# A helical minibinder against a Neisseria DUF6968 protein

The target was a DUF6968 family protein from an unclassified Neisseria, possibly a single domain of it, and the binder was a 79-residue helical miniprotein. All structures and binding effects here came from computation, not from measurement.

Target: MTKTALLSRHNAFAHRVLEVAGQPGETVEVFIGKPEIYHDNEEEWIRHYRIVGAGKDFNFGVIGIDGIQALQHALTLIDASIIGADMQLTWLGQDDLGFVKSETS

Starting design: QRIKDLVYKLLDKLEKSSDKRSVRIFVNYFRQNLDEEFDQDPRAFLVVFSVHLRLVLFTNKKQYEEFEEAVEEFIEELQ

This is the structural model for those sequences.
């Protein structure tokens, strides 16, 4: 568990490149890993995500009752990480980073 | 260091107050990873920790209210 390979484009399930607002060429990369069954447990799933760039390298495991919930939670927590770190990021030139639909919450 | 100690204290309270497996897994995961991620960016960690905890507890509103009191006690101790 403690020796988990860091997520990268080579082992991640999904990857997105974001830009730091007002600093062209400065990027923050987000990786989402494959869902895993947590330890000796058939009922709980864990999915890791990584946010790296702009002096940060966040690595978190996200718990869900299945792989779908863990993915939904990962998207929510990615937003929370960016907000908590006070990162000003854009995706495709837009402030909406596309992880969580803001209109439904 | 003091805030980190309060996070560990909250984790202990959560473990004692619930028999749910998801809470136990949550507590065990954060105990193993707290030092490294907290030290990197304490504010980001606390936001993520708070949101993750709420997501884990969402399925039972009575339990959520019980843990909300524990979270409020934790915040009070941060003062």
């Amino acid at each position: 568990m403690t020796k988990t390979a860091l997520l990268s484009r080579h082992n991640a399930f999904a990857h997105r490149v974001l830009e730091v607002a007002g600093q062209p060429g400065e990027t923050v990369e987000v990786f989402i890993g494959k869902p895993e069954i947590y330890h000796d447990n058939e009922e709980e799933w864990i999915r890791h995500y990584r946010i790296v760039g702009a002096g940060k390298d966040f690595n978190f495991g996200v718990i869900g009752i299945d792989g779908i919930q863990a993915l939904q939670h990962a998207l929510t927590l990615i937003d929370a990480s960016i907000i908590g770190a006070d990162m000003q990021l854009t995706w495709l030139g837009q402030d909406d980073l596309g992880f969580v639909k803001s209109e439904t919450s | 260091q003091r805030i980190k100690d309060l996070v560990y204290k909250l984790l202990d309270k959560l473990e004692k107050s619930s028999d749910k497996r998801s809470v136990r897994i949550f507590v065990n995961y954060f105990r193993q990873n707290l030092d490294e991620e907290f030290d990197q960016d304490p504010r980001a960690f606390l936001v993520v920790f708070s949101v993750h905890l709420r997501l884990v507890l969402f399925t039972n509103k009575k339990q959520y209210e019980e843990f909300e009191e524990a979270v409020e006690e934790f915040i009070e101790e941060l003062q």

The starting design sat with its second and third helices against a strand and a neighbouring helix of the target. From helix 2, I25 met target Y38, E44 and I63, while Y29 and E37 lay along the strand around target F60. From helix 3, A44, V47, V48, V51 and L55 followed the target helix between H73 and A85, and H52 hydrogen-bonded to the backbone of target I63. In the connecting loop, D41 formed a salt bridge with target K56.

Each variant was built on the baseline, the best design up to that point, and compared with it. Mutations always refer to the binder.

## The connecting loop and the target strand

The binder with D41->N, R43->G and A70->P was predicted to be a stronger hit than the starting design. N41 gave up the salt bridge to target K56 but still rested on target F58. G43 only grazed target G84, where arginine had packed, and position 70 stayed off the interface. The gains appeared elsewhere: Y29 reached target H48 and I63, and E37 hydrogen-bonded to the backbone of target G61, although Q40 let go of target D57. Helix 2 may have settled better along the strand, but no single mutation could be credited. All three entered the baseline.

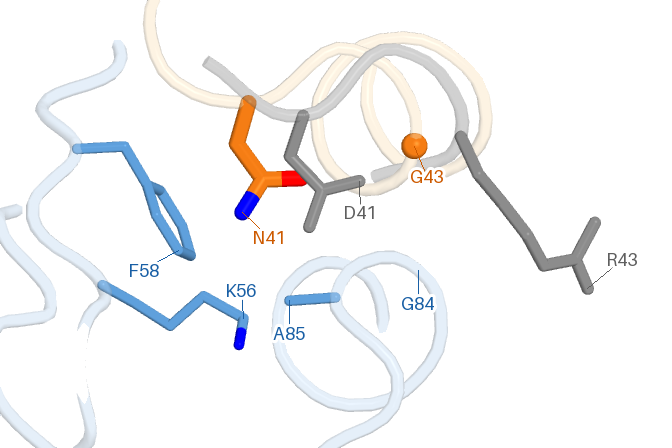
D41->N and R43->G near target K56, F58, G84 and A85, with old side chains in gray, new ones in orange and target residues in blue. Dashes in these pictures mark polar contacts in a single prediction; some don't hold up in repeat predictions, and the text doesn't count them.

Edited by Y29->N, F30->L and V47->S, the binder was expected to bind far less strongly. The tyrosine had packed against target I46, G61 and I63 and hydrogen-bonded to H48 and the G61 backbone. The shorter asparagine touched target F60 and I63 but kept neither bond, and E37 also lost its hold on the strand. L30 made no lasting contact, while S47 found the backbone of target A80. Removing the broad aromatic ring was the likeliest cost, and the baseline stood.

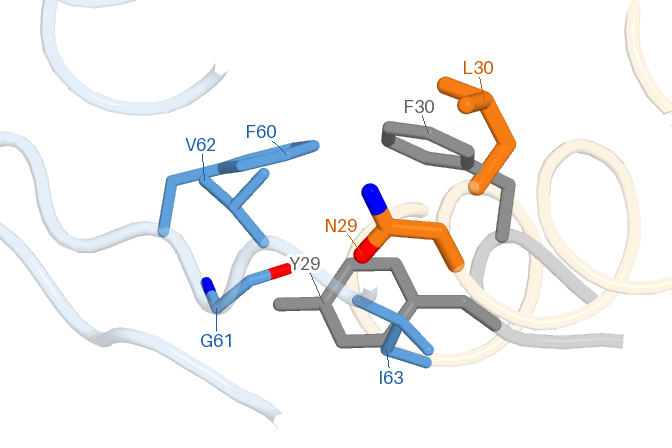
Y29->N and F30->L beside target F60, G61, V62 and I63, with the old binder laid onto the new pose.

For N28->G, N41->Q and F45->M, the predicted binding call was greatly weakened, and the variant was dropped. It could not be placed reliably on the target, so there were no new contacts to read. In the baseline, N28 had brushed target Y38, N41 had rested on target F58, and F45 on target F60. A mid-helix glycine and the loss of an aromatic pairing were both possible causes.

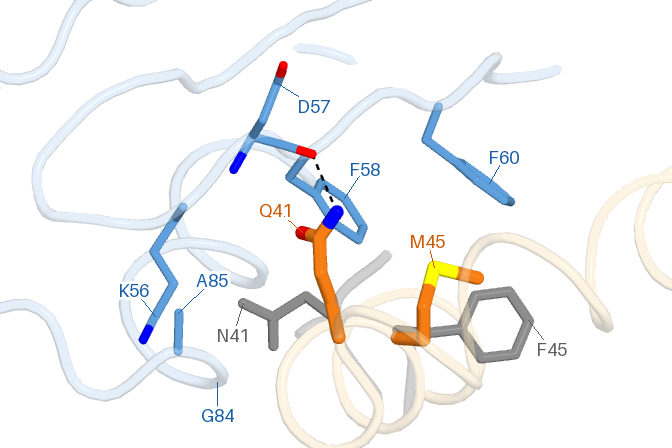
N41->Q and F45->M near target K56, F58, F60 and A85.

I25->F, A44->N and T59->S rendered the binder much less potent in the prediction, with no dependable pose. I25 had fitted against target Y38, E44 and I63, and T59 had only skimmed target I65 and Q69. A44 had been tucked among target F58, F60, S81 and A85, with a backbone hydrogen bond to G84. Asparagine may have been too polar for that snug site, or phenylalanine too bulky at position 25. None was kept.

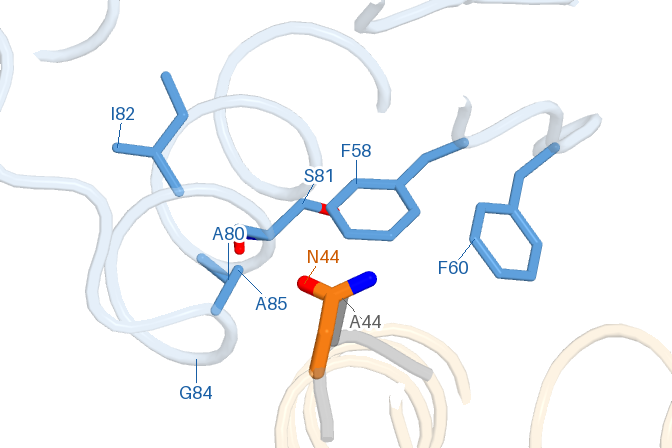
A44->N among target F58, F60, S81, G84 and A85.

For the S22->I, E37->L and N41->D variant, the modelled interface bound about as well as the baseline. I22 reached target I63, G64 and I65, which serine had not, and D41 restored the salt bridge to target K56. L37 still packed on target F60, but a hydrocarbon side chain could not replace glutamate's hydrogen bond to the G61 backbone. Y29 also lost its bond to target H48. Gains and losses may have cancelled, and the baseline was retained.

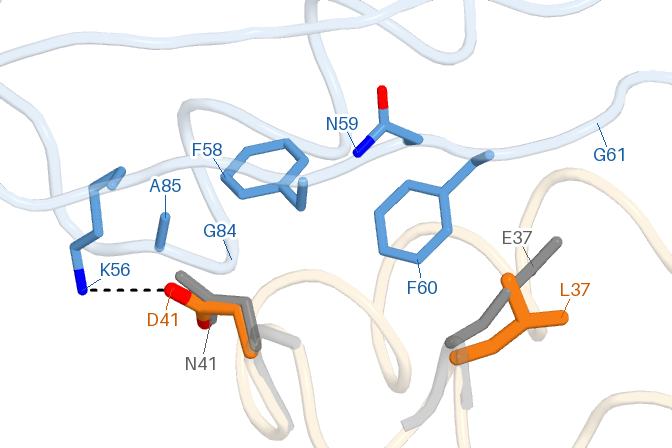
N41->D and E37->L along target K56, F58, F60 and G61.

## The helix faces and the loops around target Y38 and I65

The binder with Q1->S, I25->A and V47->A came out as a stronger predicted hit. Position 1 lay off the interface. A25 kept target Y38 and E44 but no longer reached I63, and A47 merely brushed target A80 and G84, where valine had packed. Since contacts only diminished, they did not explain the gain. Alanine favors helix formation more than the beta-branched residues it replaced, which may have helped. This variant became the baseline.

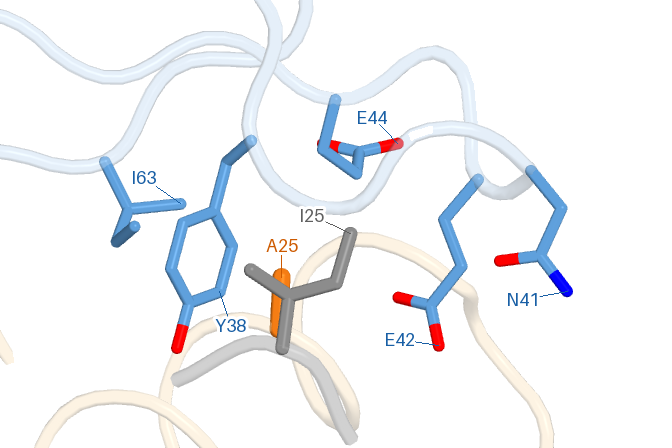
I25->A beside target Y38, E44 and I63.

With E36->D, A47->P and H52->F, the binder was expected to bind much less strongly, and no trustworthy pose emerged. E36 had made no regular contact and A47 very little, but proline inside helix 3 would remove a backbone hydrogen-bond donor and could kink it. H52 had packed against target V62, I63 and L77 while bonding to the I63 backbone, which a phenylalanine ring cannot do. Either change could have been responsible, and the variant was set aside.

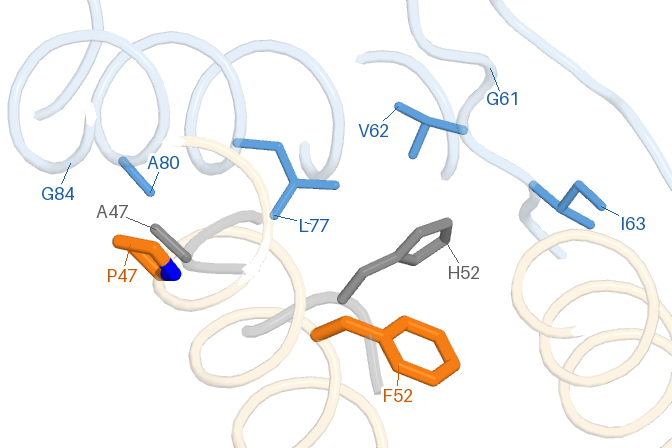
H52->F and A47->P facing target V62, I63, L77, A80 and G84.

The computed call for A25->F, E37->L and V48->R was severely weakened binding, again without a credible placement. V48 had sat among target F60, L77, A80 and S81, a mostly nonpolar patch that seemed ill-suited to a long, charged arginine. F25 put a large ring where alanine had met target Y38 and E44, and L37 removed the group that bonded to target G61. Leucine there had appeared in an earlier tie, so suspicion fell mainly on the other two. The baseline stayed.

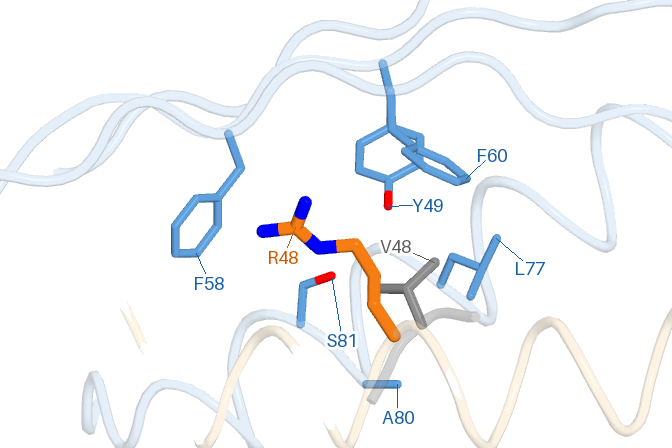
V48->R amid target F60, L77, A80 and S81.

S22->L, N28->D and V51->T rendered the binder more potent in the prediction. L22 packed on target G64 and I65, whereas serine had hardly touched the target. D28 turned a glancing contact with target Y38 into a hydrogen bond, and T51, similar in shape to valine, kept target L77. Elsewhere T59 gained a hydrogen bond to target Q69, while F45 came away from target F60. A firmer grip on the target's loops plausibly accounted for the gain, and all three were carried forward.

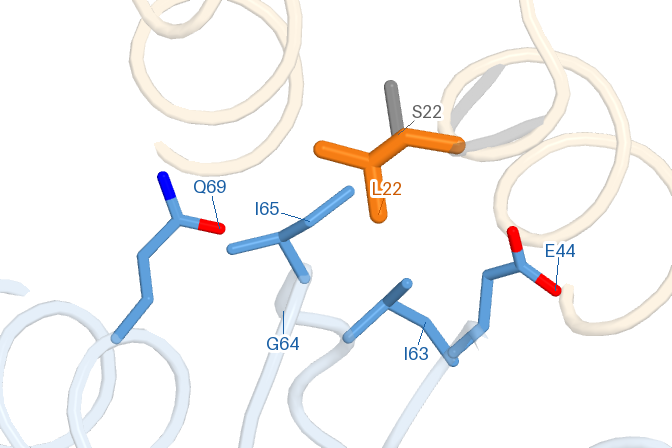
S22->L beside target I63, G64 and I65.

For the Q40->K, A47->I and L55->F variant, the modelled interface bound far worse. Q40 had packed on target F58 and bonded to the N59 backbone, and K40 traded both for the backbone of target D57. I47 pressed on target A80 and I83, while F55 met the same target H73, T76 and L77 as leucine had. Meanwhile A44 lost target F60, V48 lost target L77, and E37 shifted its bond from target G61 to N59. The added bulk may have displaced helix 3. The variant was not adopted.

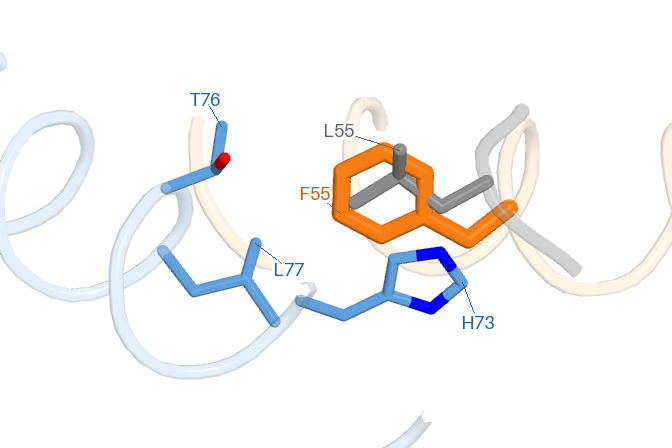
L55->F against target H73, T76 and L77.

## The strand edge and the outer surface

The binder with V7->T, R31->K and E37->Q was a weaker predicted hit and was not kept. Positions 7 and 31 had no persistent target contact before or after. Q37 stayed on target F60 but bonded to the backbone of N59 instead of G61, and A44 and V48 lost target S81 and A80, respectively. A carboxylate may suit this strand edge better than an amide, though V7->T could also have affected the binder's own fold.

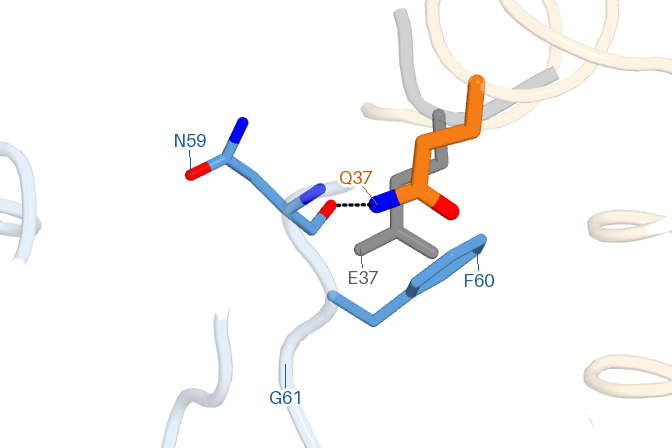
E37->Q beside target N59, F60 and G61.

Edited by D39->A, E68->K and I75->V, the binder was expected to bind about as strongly as before. None of these positions held a contact with the target in either form, consistent with the tie. The hydrogen bond from T59 to target Q69 disappeared at no evident cost. The baseline was unchanged.

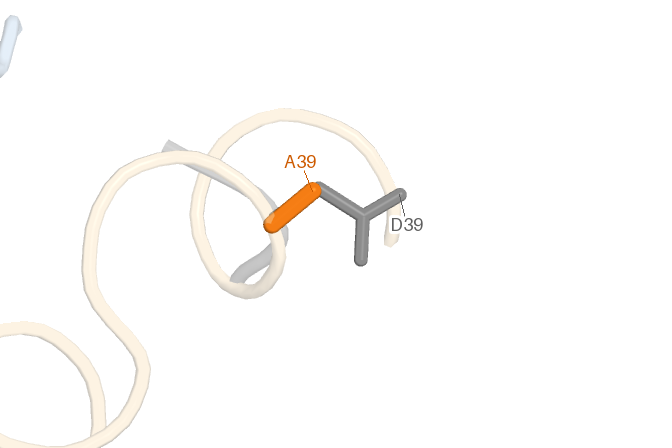
D39->A, with no target residue near enough to be drawn.

## The sites around target F58, F60 and E44

For F26->D, A44->G and V56->M, the predicted call was sharply weakened binding, with no reliable pose. F26 and V56 had only grazed target I63, and V56 also H73, so their main role may have been within the binder, where a charge replacing a phenylalanine could be disruptive. Glycine removed the methyl group that A44 had set against target F58, F60 and S81, and may have loosened the start of helix 3. The variant was discarded.

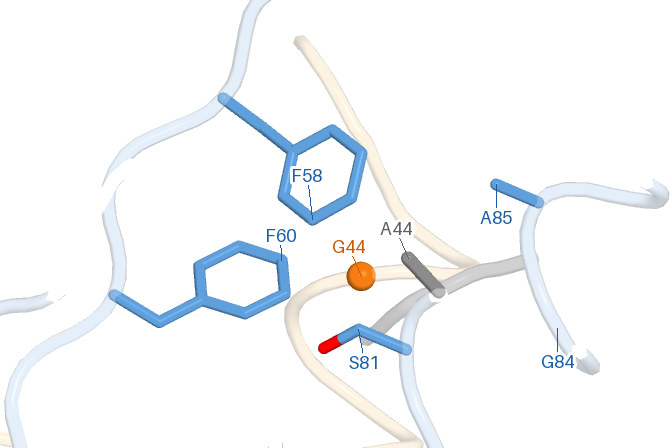
A44->G near target F58, F60, S81 and G84, with the variant laid onto the earlier design's pose.

R21->K, Q32->M and E37->Y rendered the binder less potent in the prediction. The salt bridge from position 21 moved from target E44 to E43, and M32 brushed target Y38 just as glutamine had. Y37 packed on target F60 without the bond to G61. F45 regained target F60, but V48 lost target A80. The missing strand bond was a plausible cause, and the baseline held.

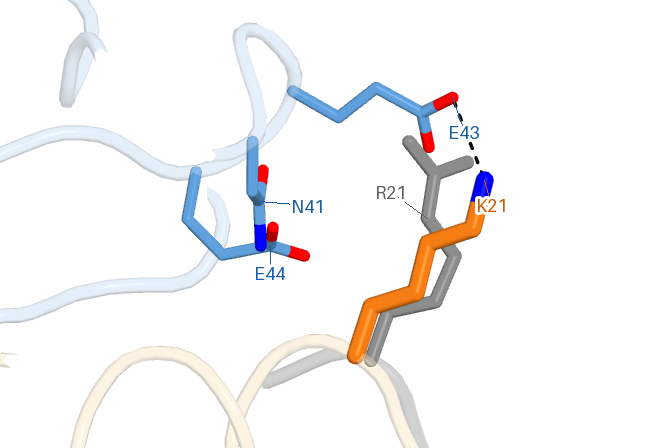
R21->K near target N41, E43 and E44.

For the L22->M, E37->L and G43->Y variant, the modelled interface bound worse. M22 kept leucine's contacts with target G64 and I65, and L37 again retained target F60 without bonding to G61. Y43 scarcely touched target G84 despite its size, while its neighbour A44 lost target F60, S81 and the backbone bond to G84. The start of helix 3 seemed less well seated, perhaps through losing the glycine. These mutations were left behind.

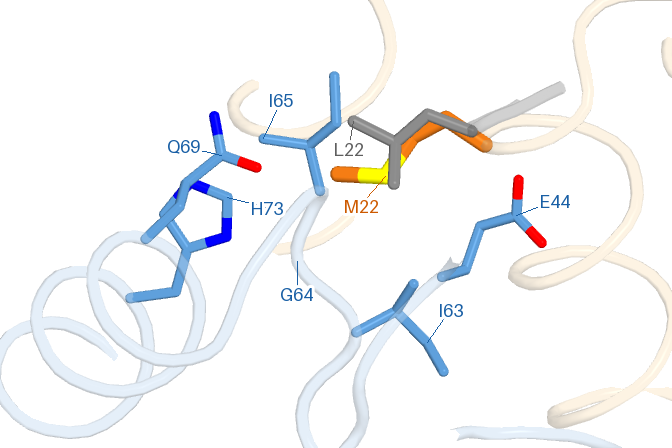
L22->M beside target I63, G64 and I65.

The binder with R21->Y, F26->M and V48->Q was predicted to be a weaker hit. Y21 touched target E44 but had no charge for a salt bridge, and M26, like phenylalanine, only skimmed target I63. Q48 kept target F60 and L77 but lost A80 and S81, suggesting that a longer, polar side chain fitted this patch less well than valine. A new hydrogen bond from D28 to target H39 did not make up the difference, and the baseline remained.

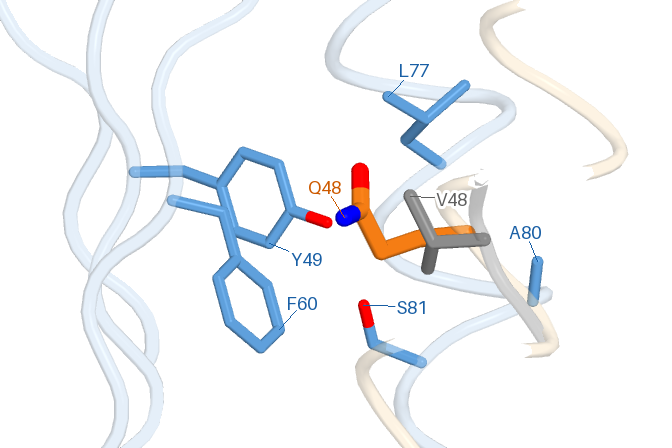
V48->Q facing target F60, L77, A80 and S81.

With E37->D, A44->L and A47->W, the binder was expected to bind less strongly. D37 kept the charge and the contact with target F60 but was apparently too short to bond to G61. L44 added packing on target G84 and A85 while losing the backbone bond to G84, and W47 lay across target A80 and G84, bonding to the A80 backbone. V48, however, lost target L77 and A80, as if its larger neighbours had propped the helix away. This variant was also passed over.

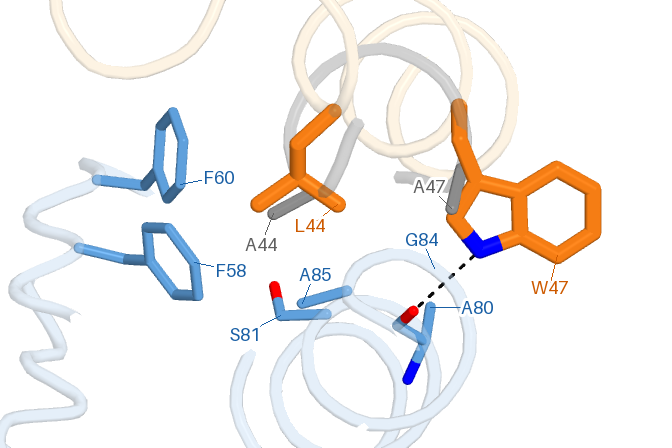
A44->L and A47->W near target F58, F60, A80, G84 and A85.

## The final design and its interface

The best design overall was the baseline established by S22->L, N28->D and V51->T. It also carried Q1->S, I25->A, D41->N, R43->G, V47->A and A70->P. It was predicted to bind far better than the start, with a confidently modelled interface.

Final design: SRIKDLVYKLLDKLEKSSDKRLVRAFVDYFRQNLDEEFDQNPGAFLAVFSTHLRLVLFTNKKQYEEFEEPVEEFIEELQ

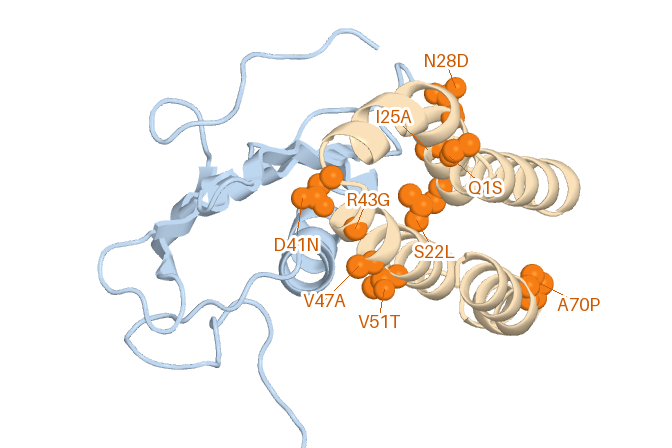
The whole final complex, with the target in pale blue, the binder in pale orange and side chains that differ from the start as orange spheres.

Because mutations always came in groups, the preferences at individual positions remained inferences. Along the target strand, the predictions favored an aromatic hydrogen-bonding residue at binder position 29, glutamate at 37 and histidine at 52. These combined packing with bonds to the backbone of target G61 or I63, while Q40 bonded to that of target N59. At the target's loops, they favored R21 against the acidic E44, a small A25 and a hydrogen-bonding D28 beside Y38, and a hydrophobic L22 on G64 and I65. The salt bridge to target K56 appeared dispensable.

Against target F58, F60 and the helix from H73 to A85, the predictions favored a close fit of modest side chains: alanine at binder positions 44 and 47, valine at 48, threonine at 51 and leucine at 55. They argued against bulk at 25, 44 and 47, long polar or charged residues at 48, proline within helix 3, and replacements that gave up the hydrogen bonds to the target strand.